# Designing a nanobody against a DUF3343 protein

The target is the DUF3343 domain-containing protein from Falseniella ignava.

Target sequence: MDKQPDRYLIAFDDTHVAIHTEKLVQEAGCKARLVGTPESISASCGLALLVKREEMAIVWDLVQEHQLIEEIAPYCVYRTGAHKTYEPYQPKED

Starting nanobody, numbered sequentially along the chain: DVQLVESGGGLVQPGGSLRLSCAASESIASFKYMAWYRQGPGEQRELVAVIERSGTINYADSVKGRFTISRDNAKNMVYLLMSNLRPEDTAVYYCNRGPLAPWGQGTQVTVSS

Co-folded model of the target and the binder:
């Protein structure tokens, strides 16, 4: 069953990269914003970009175009009731 | 350099419908996705709807259930069918094929009683 994630999170280890990425995606028309990294996700700067389902194609394209892939850790967020689970994002081929 | 031209905007009453068109100068079949955006007065441009090459479609929560994105690869057209329009939908609407691609002039949609 192809279950679509509810949200995506992009975790950062560098605060400057997090702020830069937020600015890039917002300038591109996305409402993605920085939030505190969930406890189940380890990130040294404590920041993650919260990305809506409809935004992820655009955000991922931006991250690739700006060569930020090696600076981030992306996750799929699944929700079942009040429970959230986080799984590493596996980008599909073109 | 692909050119995208938006059209179909206008003045409508609340509850009305409009169909926006996005004409491409080249084949759209190769684009990873096509998206509609809008920018209201004094607001930043925001994403409205996305259709990916695979056919996957997603909408912003504010328009889900009211707007429909579609494409016709044979005509190099992308459409946005807007139903049950509200005053807050008033904006200039743009289509785009990627965040680094040039923006067109857009098409004005005004929803006013």
């Amino acid at each position: 069953m192809d279950k679509q994630p509810d949200r995506y999170l992009i975790a950062f280890d560098d605060t400057h990269v997090a702020i830069h990425t937020e600015k890039l995606v917002q300038e591109a028309g996305c409402k993605a914003r920085l939030v505190g990294t969930p406890e189940s996700i380890s990130a040294s700067c404590g920041l993650a970009l919260l990305v809506k389902r409809e935004e992820m194609a655009i955000v991922w394209d931006l991250v690739q175009e700006h060569q930020l892939i090696e600076e981030i850790a992306p996750y799929c967020v699944y929700r079942t009731g009040a429970h959230k689970t986080y799984e590493p994002y596996q980008p599909k081929e073109d | 350099d692909v050119q995208l031209v938006e059209s179909g905007g206008g003045l409508v009453q609340p509850g009305g419908s409009l169909r926006l068109s996005c004409a491409a100068s080249e084949s759209i079949a190769s684009f990873k996705y096509m998206a509609w955006y809008r920018q209201g007065p004094g607001e930043q441009r925001e994403l409205v709807a996305v259709i990916e090459r695979s056919g996957t479609i997603n909408y912003a929560d504010s328009v889900k259930g009211r707007f429909t994105i579609s494409r016709d690869n044979a005509k190099n057209m992308v459409y946005l069918l807007m139903s049950n329009l509200r005053p807050e939908d008033t904006a200039v609407y743009y289509c785009n094929r990627g965040p680094l691609a040039p923006w067109g002039q857009g098409t004005q949609v005004t929803v006013s009683s």

Every structure and binding outcome here is a computed prediction, not a measurement.

## Where CDR2 and CDR3 meet the target

Would a candidate with N to F at binder position 58 be preferred over the starting design?

Result: No, the start is predicted to bind far better. In CDR2, N58 hydrogen-bonds to target Q4 and rests against target R53 and E54. Phenylalanine, perhaps too bulky here, yields no reliable bound structure.

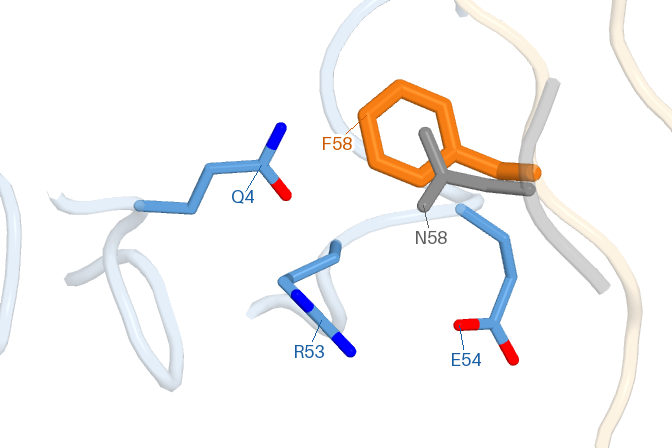
N (gray) to F (orange) at position 58, with target Q4, R53 and E54 in blue. Only one of the repeated predictions is pictured each time, with dashes for its possible hydrogen bonds; the description keeps to bonds found in a majority of the models.

Do A to S at position 29 and G to S at position 98 together improve or spoil binding?

Result: They improve predicted binding, and this candidate becomes the current lead. Before and after, position 29 in CDR1 has no lasting contact, and position 98 in CDR3 only grazes target D61. Binder L100 gains contacts with target L62 and H66, so CDR3 may sit better, though neither mutation can be credited alone.

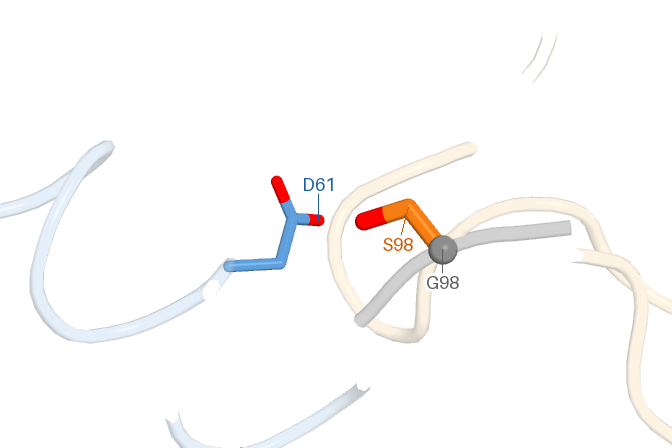
G to S at position 98, with target D61.

Does pairing Y to W at position 59 with L to A at position 100 impair binding?

Result: Yes, predicted binding is impaired. Either ring at CDR2 position 59 just brushes target E54. Leucine lies against target L62, E65 and H66, whereas alanine scarcely reaches E65. Lost packing is a plausible cause, but the mutations come together and polar contacts also shift elsewhere.

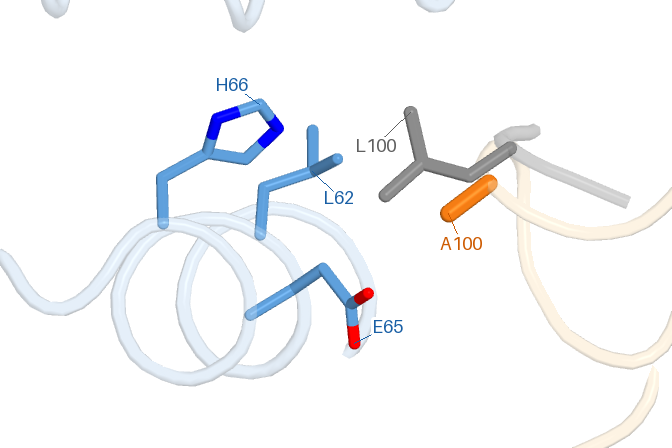
L to A at position 100, with target L62, E65 and H66.

How would you describe the impact of P to F at position 99?

Result: Negative, the model predicts. Proline nestles against target A28, I58 and L62. Phenylalanine covers L62, E65 and H66 instead, apparently displacing binder L100, which loses L62 and H66. Binder Y33 also loses its hydrogen bond to target D61.

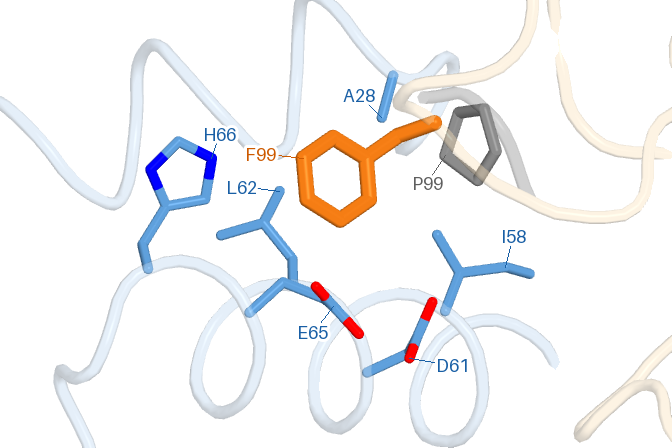
P to F at position 99, with target A28, I58, D61, L62, E65 and H66.

## Along the target's helical face

Is Y to E at position 33 better, worse or a tie?

Result: Far worse in predicted binding. This CDR1 tyrosine lies across target A57, I58 and D61 and hydrogen-bonds to D61. Glutamate gives no convincing complex, probably because it removes the ring and brings negative charge toward an aspartate.

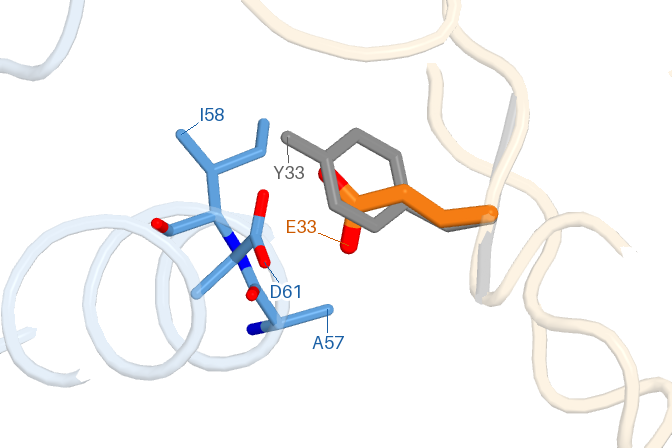
Y to E at position 33, laid onto the current lead's pose, with target A57, I58 and D61.

Would V to G at position 50 be preferred over the current lead?

Result: No, the current lead is expected to bind far better. V50 in CDR2 presses against target E54, and with glycine the binder cannot be placed reliably. Removing the side chain may leave a cavity or loosen the backbone.

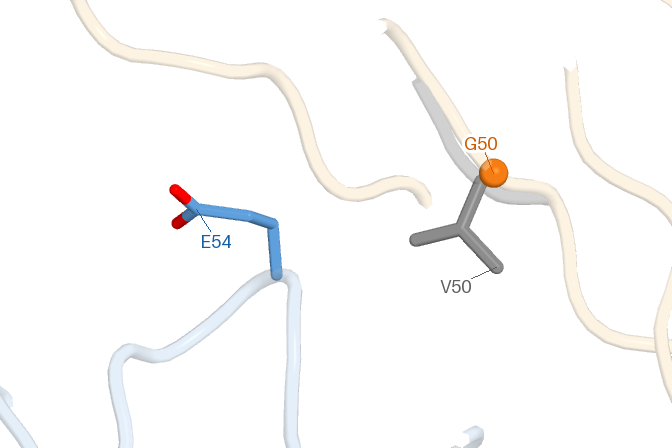
V to G at position 50, overlaid on the current lead's pose, with target E54.

Does N to R at position 58 tend to improve or spoil binding?

Result: It badly spoils predicted binding. Like asparagine, arginine touches target R53 and E54, but it puts positive charge beside R53. Binder V50 loses its contact with target E54, and binder D61 approaches that like-charged residue. Both bulk and repulsion may contribute.

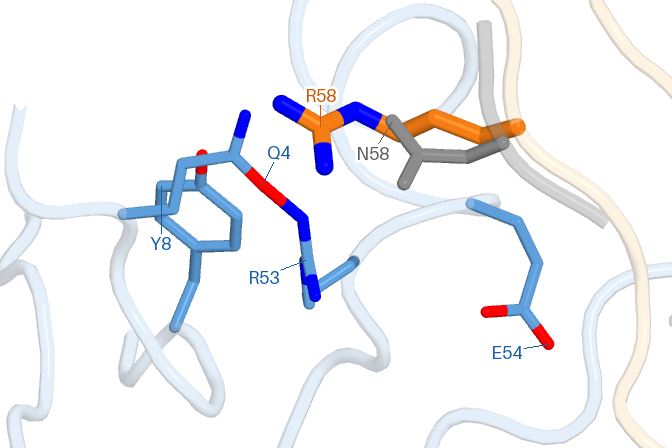
N to R at position 58, with target Q4, Y8, R53 and E54.

Do E to D at position 52 and P to T at position 99 together impair binding?

Result: Yes, severely, according to the model, which finds no dependable arrangement. In the current lead, E52 touches target A57, and P99 meets target A28, I58 and L62. The shorter acid, the loss of proline's rigid nonpolar ring, or both could be responsible.

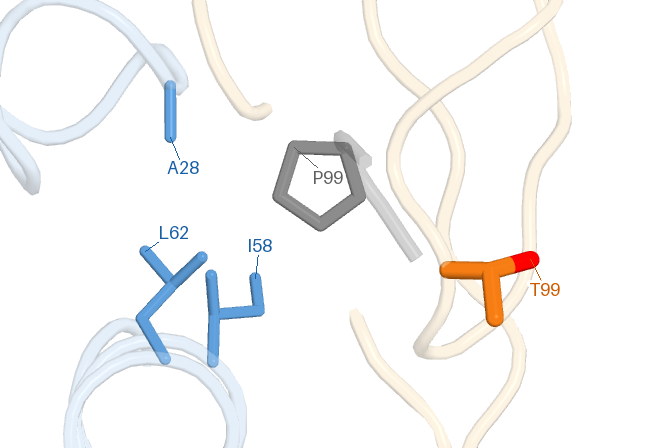
P to T at position 99, overlaid on the current lead's pose, with target A28, I58 and L62.

What impact would you expect from S to D at position 98?

Result: Strongly negative, by prediction. Serine lightly touches target D61, while aspartate leaves the binder's placement uncertain. Repulsion between the two acids is a likely reason.

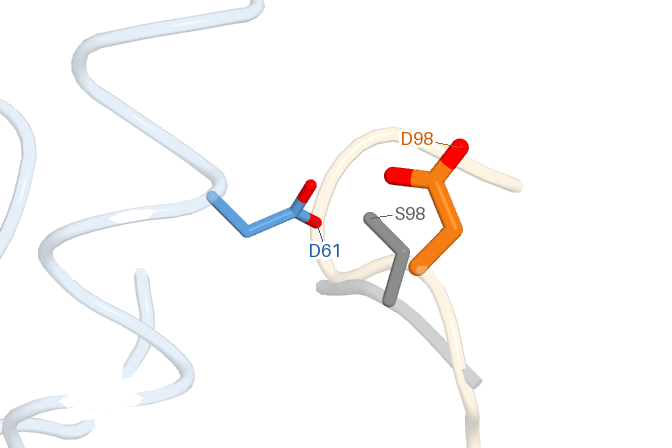
S to D at position 98, laid onto the current lead's pose, with target D61.

Better, worse or a tie: Y to F at position 33 with L to Y at position 100?

Result: Far worse, as computed. F33 keeps the packing against target A57, I58 and D61 but lacks the hydroxyl that bonds to D61. Y100 keeps target L62 and H66 but loses E65. Either loss may matter, and a new contact between binder Y37 and target I58 does not compensate.

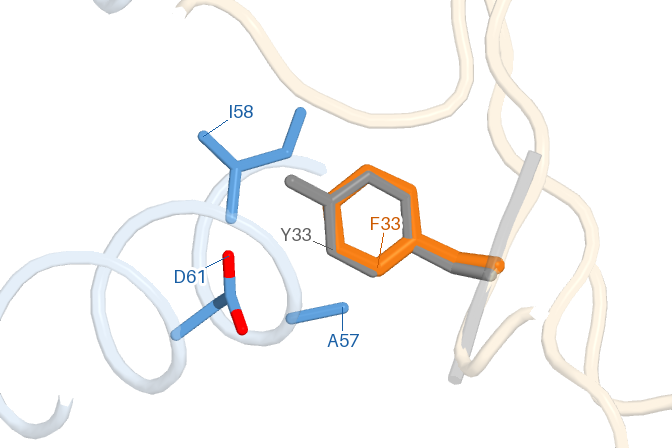
Y to F at position 33, with target A57, I58 and D61.

Would N to E at position 58 be preferred for engaging the target?

Result: No, the current lead is predicted to bind better. Glutamate retains the contacts with target R53 and E54 and adds a salt bridge to R53. However, binder Y33 loses its hydrogen bond, and binder V50 and L100 lose target E54 and H66, respectively. The longer side chain may unsettle the wider fit.

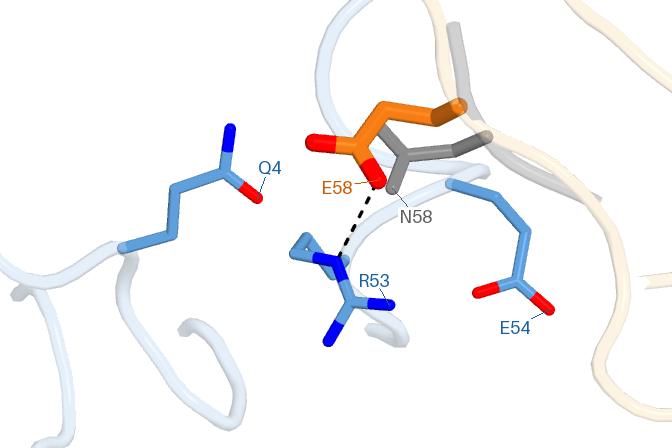
N to E at position 58, with target Q4, R53 and E54.

## The CDR2 side of the interface

Does S to D at position 54 tend to improve or spoil binding?

Result: It improves predicted binding, making this candidate, which retains S29 and S98, the current lead. Serine has no stable partner, whereas aspartate forms a salt bridge with K92 in the target's tail. Binder E52 now pairs with K92 too, suggesting that the two acids hold the lysine together.

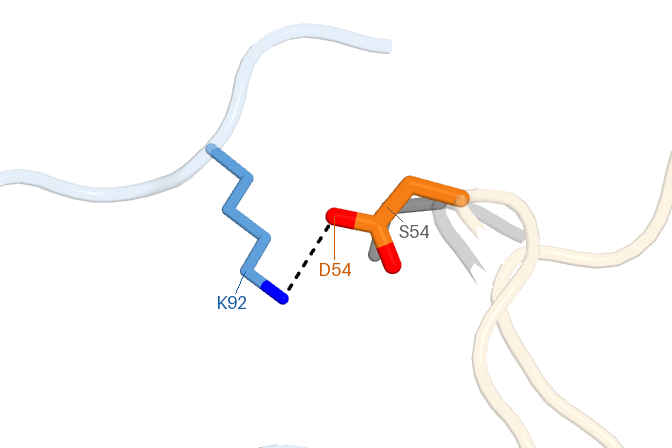
S to D at position 54, with target K92.

Does D to V at position 54 impair binding?

Result: Yes, modelled binding is greatly impaired. Valine gives up the salt bridge to target K92 and merely skims target E93 and D94. The missing charge probably matters, and binder D61 also moves near the like-charged target E54.

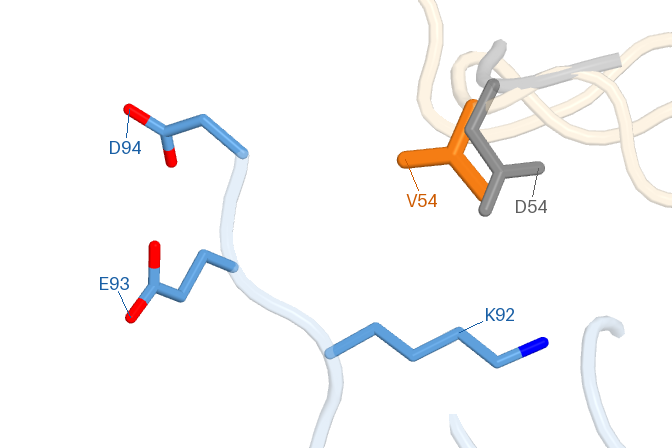
D to V at position 54, with target K92, E93 and D94.

How would you describe the joint impact of D to G at position 54 and S to N at position 98?

Result: Strongly negative, the model predicts. Binder positions 52 and 54 both lose their bridges to target K92, while position 98 shifts its faint contact from target D61 to E65. Binder L47 loses its backbone hydrogen bond to target G29, and binder V50 its contact with target E54. The mutations' effects cannot be separated.

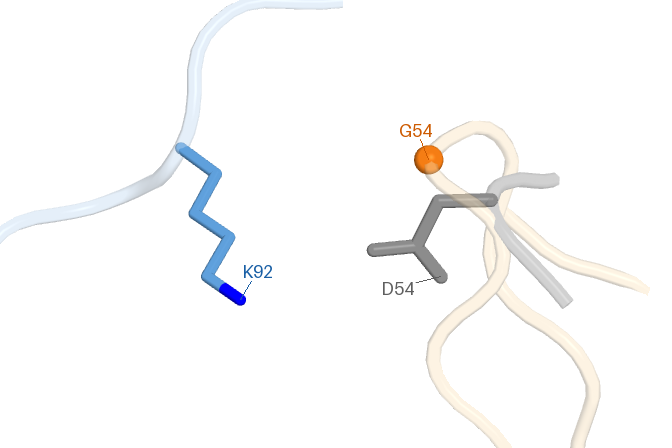
D to G at position 54, with target K92.

Would you tag N to K at position 58 as better, worse or a tie?

Result: Worse in predicted binding. Lysine keeps the contacts with target R53 and E54 and adds a hydrogen bond to the R53 backbone, but binder K64 now sits near that positive residue. Asparagine outperforms larger aromatic, acidic and basic replacements, which suggests that size matters here.

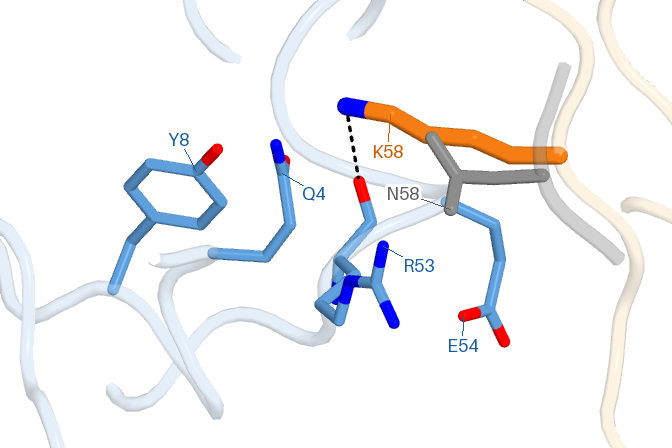
N to K at position 58, with target Q4, Y8, R53 and E54.

Would E to A at position 52 be preferred over the current lead?

Result: No, the current lead is expected to bind far better. Glutamate both leans on target A57 and pairs with target K92. Alanine holds neither, presumably because it lacks both reach and charge.

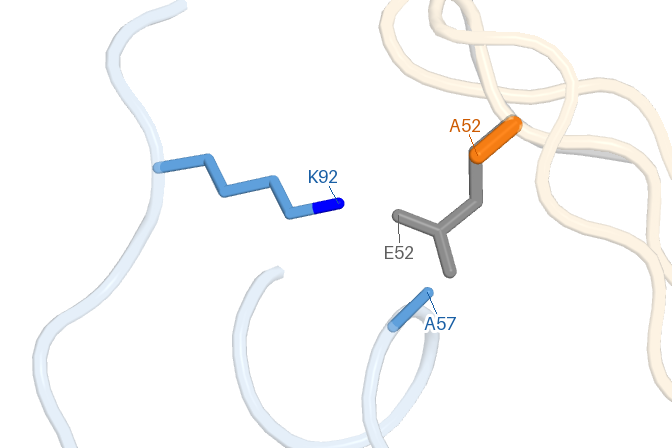
E to A at position 52, with target A57 and K92.

Does D to P at position 54 tend to improve or spoil binding?

Result: It badly spoils computed binding. Proline makes no lasting contact, and both bridges to target K92 disappear, as does the one from binder K32 to target D61. Besides removing charge, proline may distort the loop.

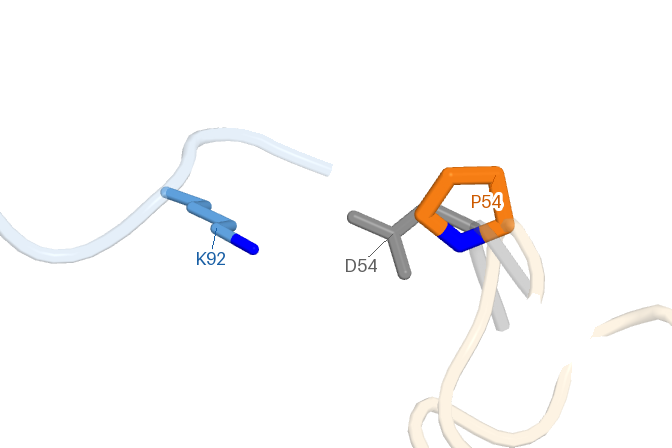
D to P at position 54, with target K92.

## CDR3 and the wider interface

Does L to E at position 100 impair binding?

Result: Yes, predicted binding is severely impaired. Leucine covers target L62, E65 and H66, while glutamate produces no trustworthy complex. An acid probably suits neither the nonpolar L62 nor the negative E65.

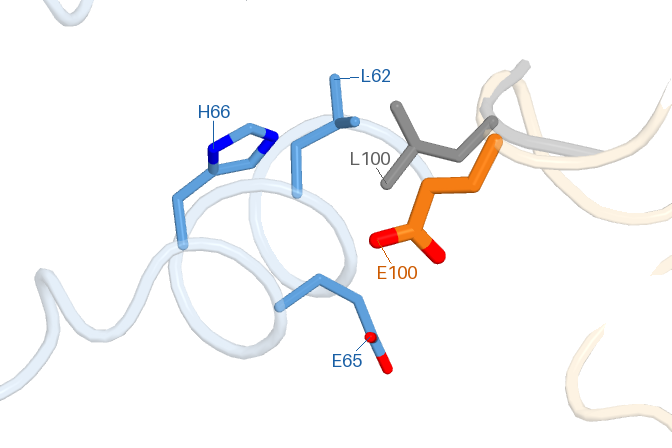
L to E at position 100, laid onto the current lead's pose, with target L62, E65 and H66.

The best design overall carries A to S at position 29, S to D at position 54 and G to S at position 98. Its interface is modelled with confidence, and it is predicted to bind far better than the start.

Final sequence: DVQLVESGGGLVQPGGSLRLSCAASESISSFKYMAWYRQGPGEQRELVAVIERDGTINYADSVKGRFTISRDNAKNMVYLLMSNLRPEDTAVYYCNRSPLAPWGQGTQVTVSS

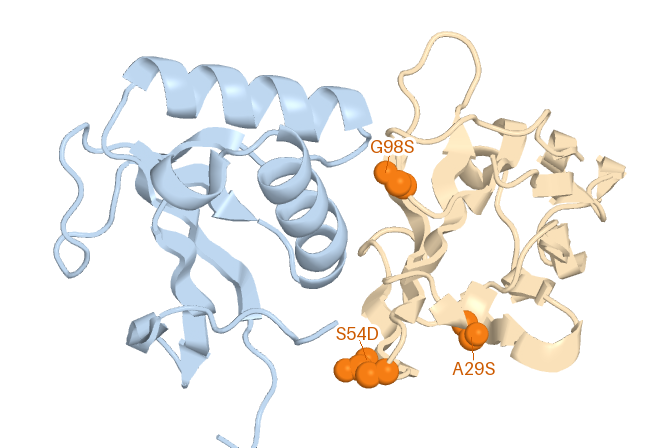
The final complex, with the target pale blue, the binder pale orange and the side chains that differ from the start as orange spheres.

What does this target want from a binder? Along its helical face, the predictions favor tyrosine at binder position 33, offering a ring for packing and a hydroxyl for target D61, together with nonpolar V50, P99 and L100. Position 58 does best with compact asparagine, and the serines at 29 and 98 help as a pair. Acids at binder positions 52 and 54 engage K92 in the target's tail.

Binder K32 and E46 form salt bridges with target D61 and K31, respectively, binder L47 bonds to the backbone of target G29, and binder T56 hydrogen-bonds to target K92, although no candidate tests these positions.

The predictions disfavor acids at binder positions 33, 98 and 100, larger side chains at 58, phenylalanine at 99, glycine at 50 and the removal of either acid facing target K92. They also caution against judging a mutation by one new bond when contacts elsewhere may be lost.